Student: How can a small protein hold on to a site that mixes exposed strand backbone, nonpolar patches and charges of both signs? The target is a cupin domain-containing protein from Bacteroidota, and the binder has 66 residues.

Target sequence: MTMQRKLVHILFLLIISMNANAQQAVARKDLLAVTFDSRAVDNVQAKEITMGAAQRAPLHRHPCPVVGYITEGTLIYQIQGQPAQTLNKGDAFYEPAETEIARFDNASASAPLKFIVFYLSTGEQPLIEILTKASNK

Starting binder: DDYTVIRFDEDAMSDESIAALWQLYYYLNLMNGADGKPATEEEREEFREFLREYGDNPAVREALAQ

Structure prediction before any mutation:
């Protein structure tokens, strides 16, 4: 093996070592930053929720702020009166207190949607209110 | 907009009943024109099929009796 081939082997090993070290660096990703009016919070509940293929939530609201994180699948999320958003695994979301949620749908006809939600409450119950249009006839 | 507020204790209910109530109120809002337009015939047929499948669920039956 010539000296030039030995140098190429040494350079290749150094590149591999540098890449391995970079893969172990601490990485942080900002997922959500929201502000809301000051309020007491003395209770946190966390739920893992699965919505089956094509399942859709009704119009609803929460008495407290809710933050969430998608662990699997795709969510169509819409606050009433705002544009809809498509959120995927690794995305966070925020449902403001006392705010109508027009769409909270599994976008997939074939795969589940999974997410974790955190309710930031002061003992409000129930944690969800379903809103239905009044039928007068 | 005038809404009826529906409250139920999810901790006292099975997952199947919670899912059925979510679908029930989703369809009821469609049938009542919540999107500002009439339900399509496809949406009406979806609701009929939902009722054939889940109309005997106790939570659905109770909600429809209101």

Tutor: Polar groups that give up water need new partners, and nonpolar ones need a close fit. The starting binder pairs a strand with the target's strand around I130 and T132, and lays a helix against the target loop from Q55 to P58. All structures and outcomes here come from computed predictions of the interface, with no affinity measured.

Student: Let's compare each mutant with the best design so far, the template. What happens to binding if we go with A19Y?

Tutor: It is predicted to improve. A19, on the binder's first helix, only grazes target Q55, whereas tyrosine rests against it, probably helped by its broad ring. Although binder Q23 loses a hydrogen bond and Y25 a packing contact, this mutant becomes the template.

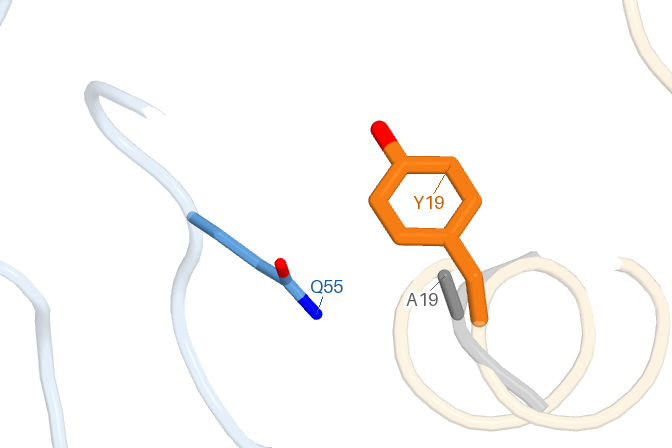
A19Y beside target Q55, with the old side chain gray, the new one orange and the target's residues blue. Throughout, dashed lines are the polar contacts of just the one model drawn; the description keeps to bonds found in a majority of the models.

Student: Does D11E make this binder stickier?

Tutor: No, it is modelled as far less sticky. D11, in a binder loop, forms a salt bridge with target K47, while glutamate finds no steady partner. The charge is the same, so the extra methylene presumably misplaces the carboxylate.

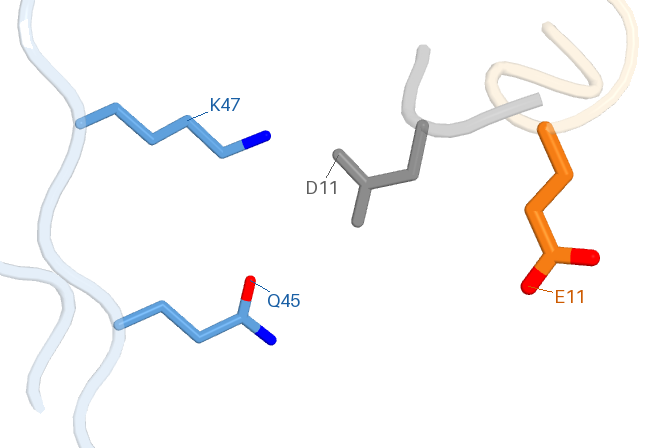
D11E with target Q45 and K47.

Student: Suppose we introduce R7M. What happens to binding?

Tutor: Predicted binding decreases sharply. Methionine on the binder strand still lies against target P126 and E129, but cannot make arginine's salt bridge to E129. Positive charge seems useful here, even with the target's R61 nearby.

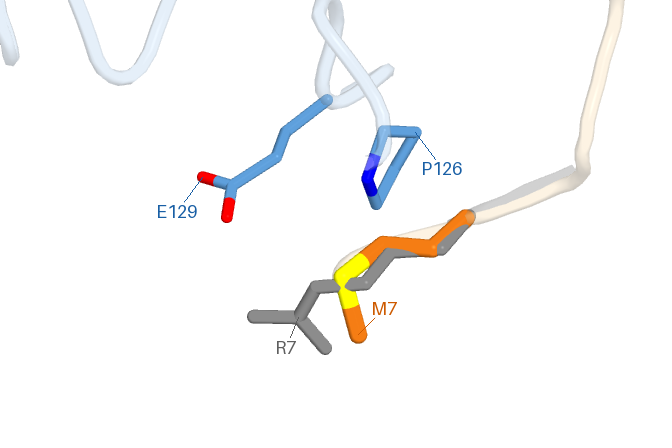
R7M with target P126 and E129.

Student: For E10L, which way does binding move?

Tutor: Steeply downward, in the prediction. Both side chains at this loop position touch target I128, and binder W22 trades contact with target M51 for I128. These contacts don't explain so large a drop.

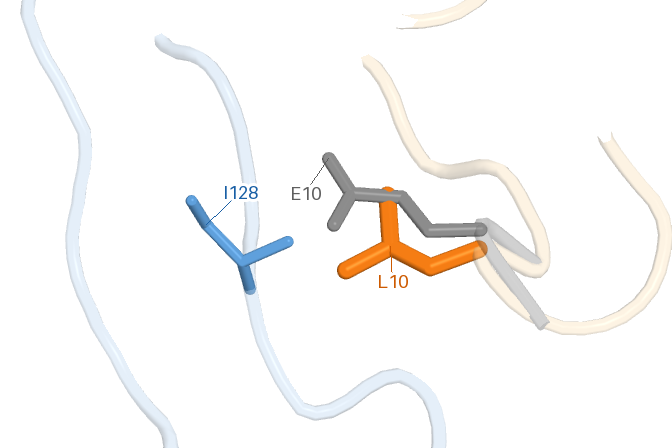
E10L beside target I128.

Student: Is Y3I+T4P+F8Q+Q23M an upgrade over the template?

Tutor: No, it's a large predicted downgrade, with no reliable bound arrangement. In the template, Y3 covers target L59, L131 and K133, T4 pairs its backbone with target T132, F8 touches target I130, and Q23 contributes little contact. Proline lacks an amide hydrogen and may disrupt the strand, but no single edit can be blamed.

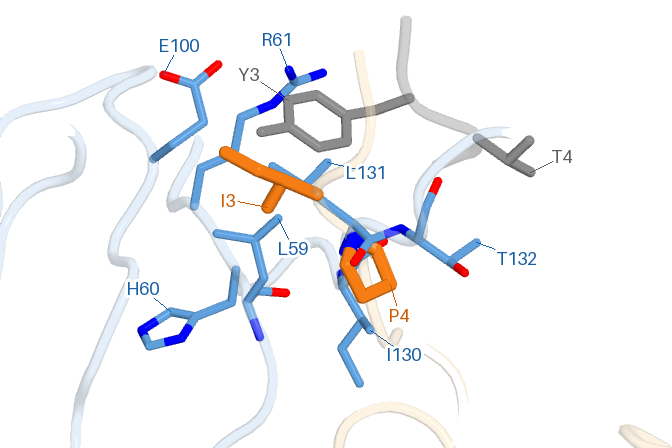
Y3I+T4P laid onto the template's pose, near target L59, I130, L131 and T132.

Student: What happens if we go with W22D?

Tutor: Binding is expected to weaken. Tryptophan reaches from the binder helix across target M51, A57 and P58, while aspartate touches only P58. A carboxylate is probably costly to strip of water beside this nonpolar patch.

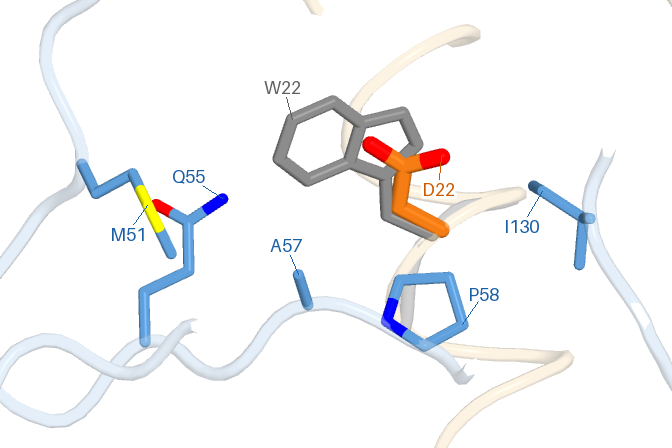
W22D facing target M51, A57 and P58.

Student: Does F8M+W22H make the binder stickier?

Tutor: Yes, it is predicted to be stickier, and both edits enter the template. M8 keeps the loop's contact with target I130 and adds a backbone hydrogen bond to I128, while binder Y27 gains a hydrogen bond to target R56. Histidine, like aspartate, touches only target P58, but is mostly neutral, which may suit the patch. Neither edit can be credited alone.

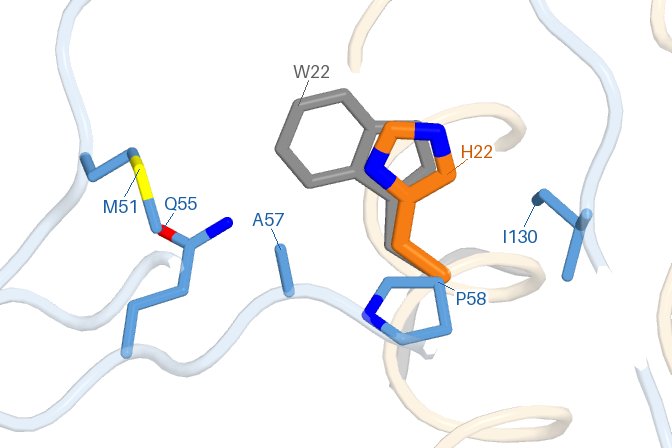
W22H facing target M51, A57 and P58.

Student: Say we introduce I6V+M8L. What does binding do?

Tutor: Predicted binding stays put, as does the template. V6 keeps the strand's backbone bond to target I130 but loses packing against I130 and T132. L8 still touches target I130, without the bond to I128. A new backbone bond from binder D2 to target A134 may compensate.

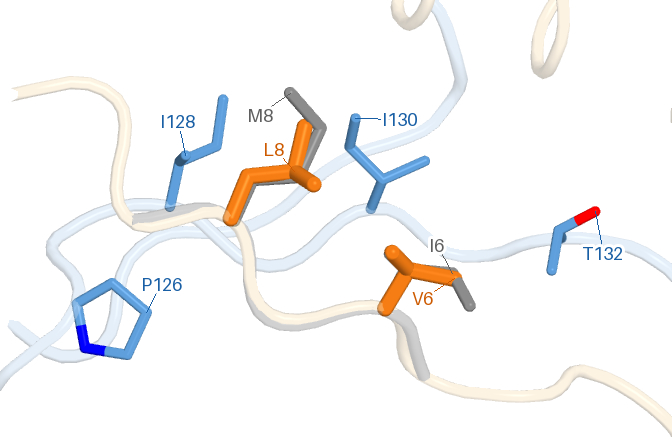
I6V+M8L with target I128, I130 and T132.

Student: In which direction does A12K move binding?

Tutor: In neither, by the prediction. Alanine and lysine alike make no lasting target contact from this loop position, so the template keeps A12.

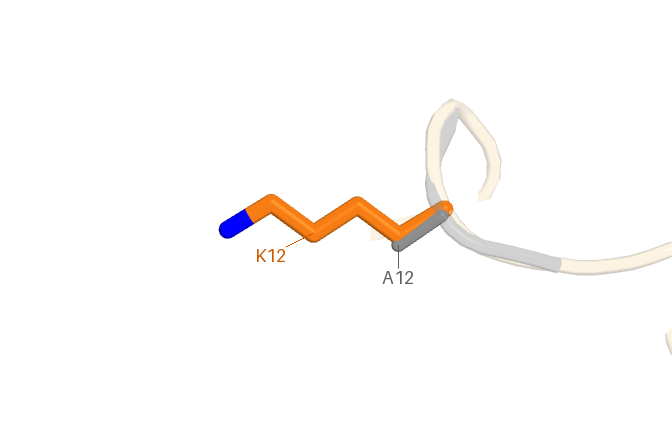
A12K, with no target residue close enough to draw.

Student: Is D9N+E10G an upgrade?

Tutor: No, it's a major computed downgrade. D9 loses its faint contact with target P126, and E10 its packing against I128. The binder's M8 backbone bond and the salt bridge from D11 to target K47 also disappear. Glycine's flexibility might unsettle the loop, though both edits also remove charge.

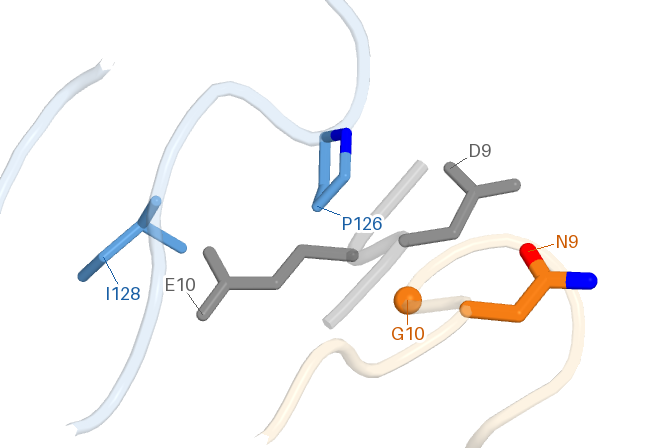
D9N+E10G with target P126 and I128.

Student: What happens to binding with Y19E?

Tutor: It gets weaker in the model. Glutamate hydrogen-bonds to target Q55 where tyrosine packed against it, and binder M8 loses its bond to target I128. An exposed hydrogen bond competes with water, so it may be a poor exchange for the ring.

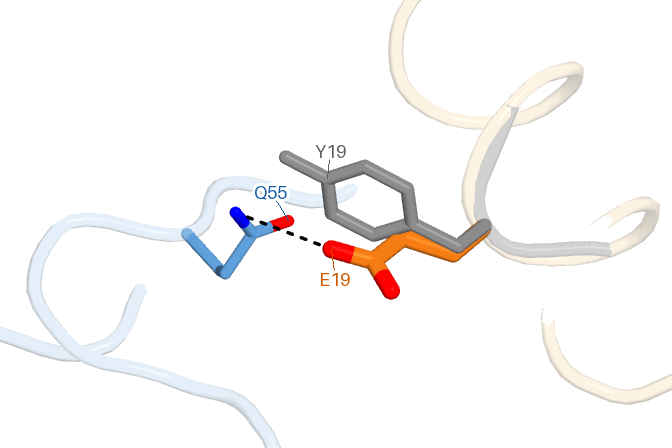
Y19E beside target Q55.

Student: Is the binder stickier with Y3F+R7K+M8L+Y26R?

Tutor: Yes, it is modelled as stickier, and all four edits are carried forward. F3 covers the same target residues as tyrosine, L59 and L131 to K133. K7 lies against target P126 and E129, still positive but without the salt bridge, and L8 keeps the backbone bond to target I128. R26 still packs against target R56 and P58, though a like-charge approach replaces tyrosine's hydrogen bond. Target R56 also loses its bonds to binder Y27 and E46, while its backbone gains one from Q23. Which edit drives the gain is unresolved.

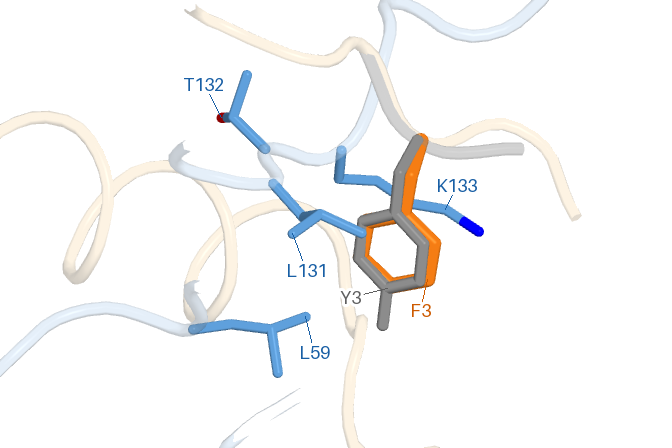
Y3F against target L59, L131, T132 and K133.

Student: Suppose Y25Q goes in. What happens?

Tutor: Predicted binding decreases greatly, and the binder can't be placed with confidence. Y25 extends from the helix onto target I130 and T132. Flexible, polar glutamine probably cannot replace the ring's cover over that strand.

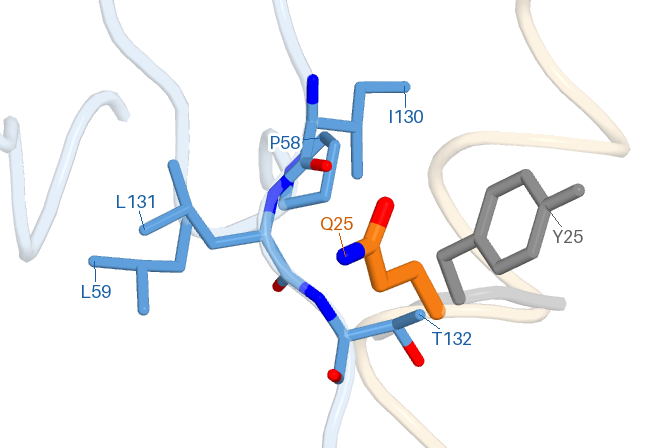
Y25Q laid onto the template's pose, near target P58, I130 and T132.

Student: Which way does binding go for D2L+I6K+K7F+Y19S?

Tutor: Far downward, as computed, with no dependable pose. D2 only skims the target, but I6 and K7 sit along its strand and Y19 meets its Q55. Adding charge at binder position 6, removing it at 7 and losing the ring at 19 could each contribute.

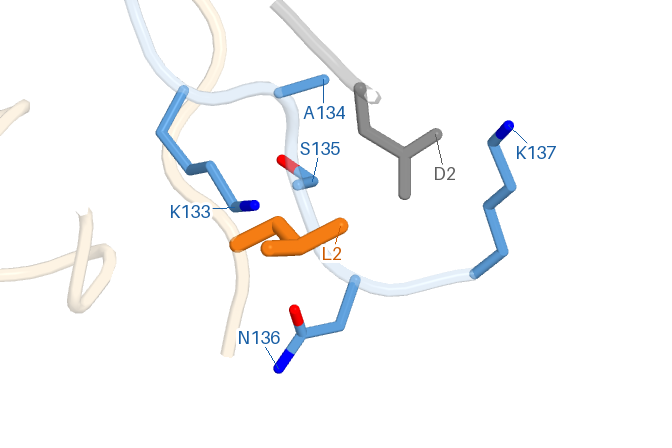
D2L laid onto the template's pose, near target K133 to K137.

Student: Is R26A an upgrade over the template?

Tutor: No, it's a predicted downgrade. Alanine touches target R56 and A57 but no longer P58. The pose shifts, and binder K7 leaves target P126 and E129. A large side chain on this part of the helix seems worth more than relief from charge repulsion.

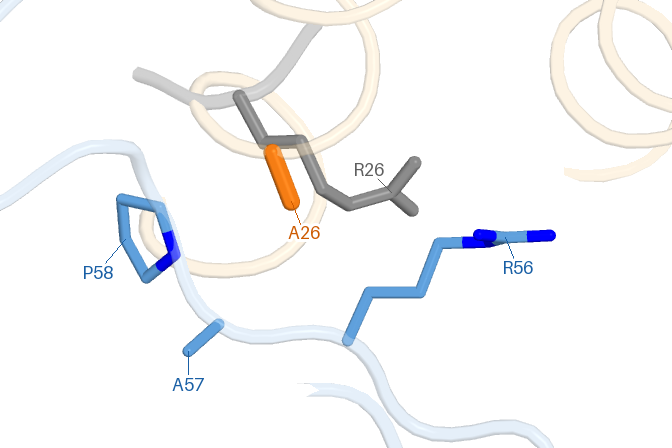
R26A with target R56, A57 and P58.

Student: What happens if we go with L8Y+Y19F?

Tutor: Modelled binding gets much weaker. Y8 packs against target I128 and I130 but lacks the backbone bond to I128, and binder D9 leaves target P126. F19 keeps the contact with target Q55. The loop may accommodate tyrosine poorly, although the missing hydroxyl at binder position 19 could matter too.

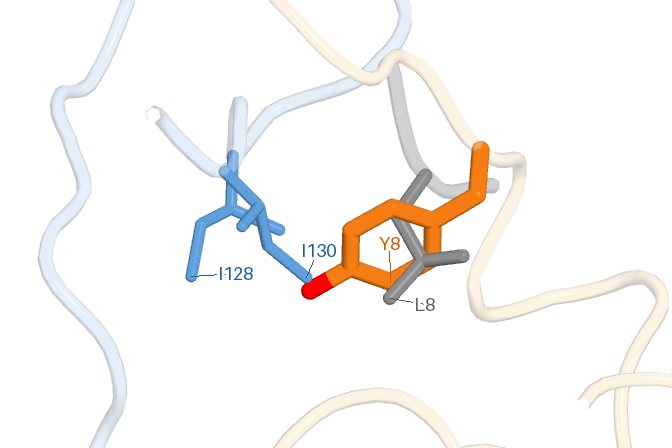
L8Y with target I128 and I130.

Student: Does D9Q+Y19R+Y25S+R26Y make it stickier?

Tutor: No, it is expected to be far less sticky, and no convincing complex emerges. The edits alter the binder's contacts with target P126, Q55, I130 and R56, respectively. Y25S is a plausible cause, given Y25Q, but it isn't isolated.

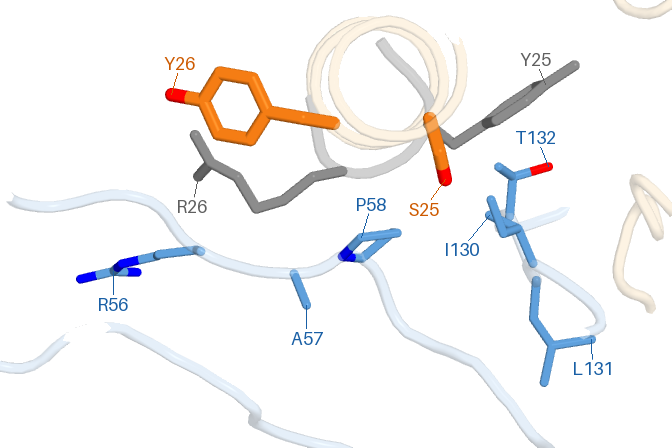
Y25S+R26Y laid onto the template's pose, near target R56, P58, I130 and T132.

Student: If we introduce K7E+L8F, what does binding do?

Tutor: It decreases steeply in the prediction. E7 loses contact with target P126 and E129, plausibly because the carboxylates repel. F8 touches target I130 without the backbone bond to I128, and binder D9 and E10 lose their packing too.

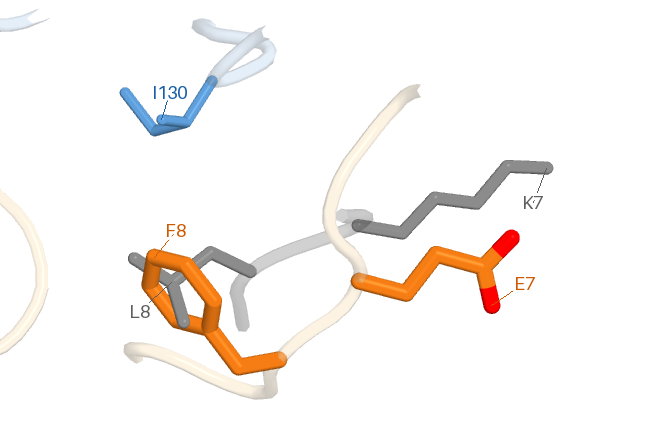
K7E+L8F near target I130, with the old binder laid onto the new pose.

Student: For K7M+N29A, what is the direction of any change?

Tutor: Predicted binding deteriorates badly, leaving the pose uncertain. N29, on the helix, hydrogen-bonds to target T132 and the backbone of L131 and K133, which alanine's methyl cannot do. K7M also removes the charge near target E129, so either edit or both may be responsible.

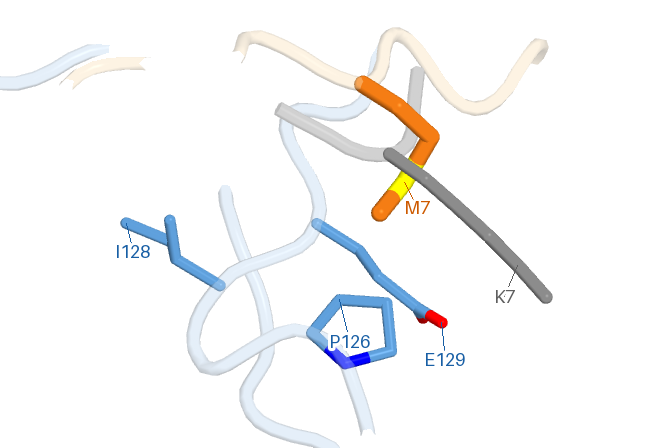
K7M with target P126, I128 and E129.

Student: Which design comes out best overall?

Tutor: The one carrying Y3F+R7K+F8L+A19Y+W22H+Y26R relative to the start. Its predicted binding is far better, and its interface is modelled with confidence.

Final binder: DDFTVIKLDEDAMSDESIYALHQLYRYLNLMNGADGKPATEEEREEFREFLREYGDNPAVREALAQ

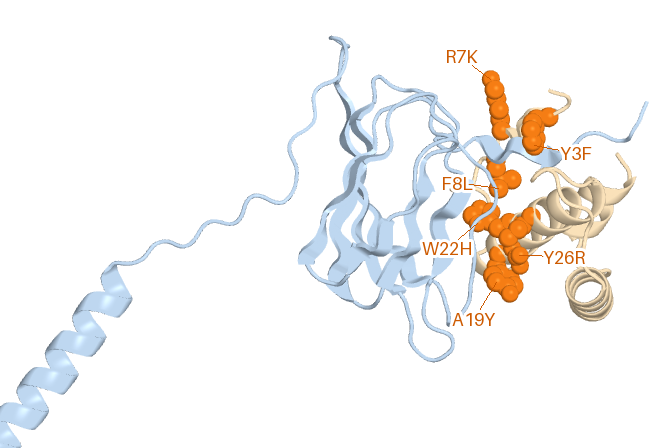
The final complex, with the target pale blue, the binder pale orange and side chains that differ from the start as orange spheres.

Student: So what does this target want from a binder?

Tutor: The predictions favor backbone pairing from binder positions 4, 6 and 8 to target T132, I130 and I128. Along that stretch, the best designs carry an aromatic ring at 3, a branched nonpolar residue at 6, a positive charge at 7, and methionine or leucine at 8. The acidic loop is best retained, especially E10 against target I128 and D11 facing target K47.

On the binder helix, they favor tyrosine at 19 against target Q55, tyrosine at 25 over target I130 and T132, and a large side chain at 26 reaching target P58. Histidine is accommodated at 22, and N29 supplies hydrogen bonds, though neither is assessed alone. They argue against acidic residues at 19 or 22, removing the positive charge at 7, lengthening D11, and trading the ring at 25 for a smaller polar side chain.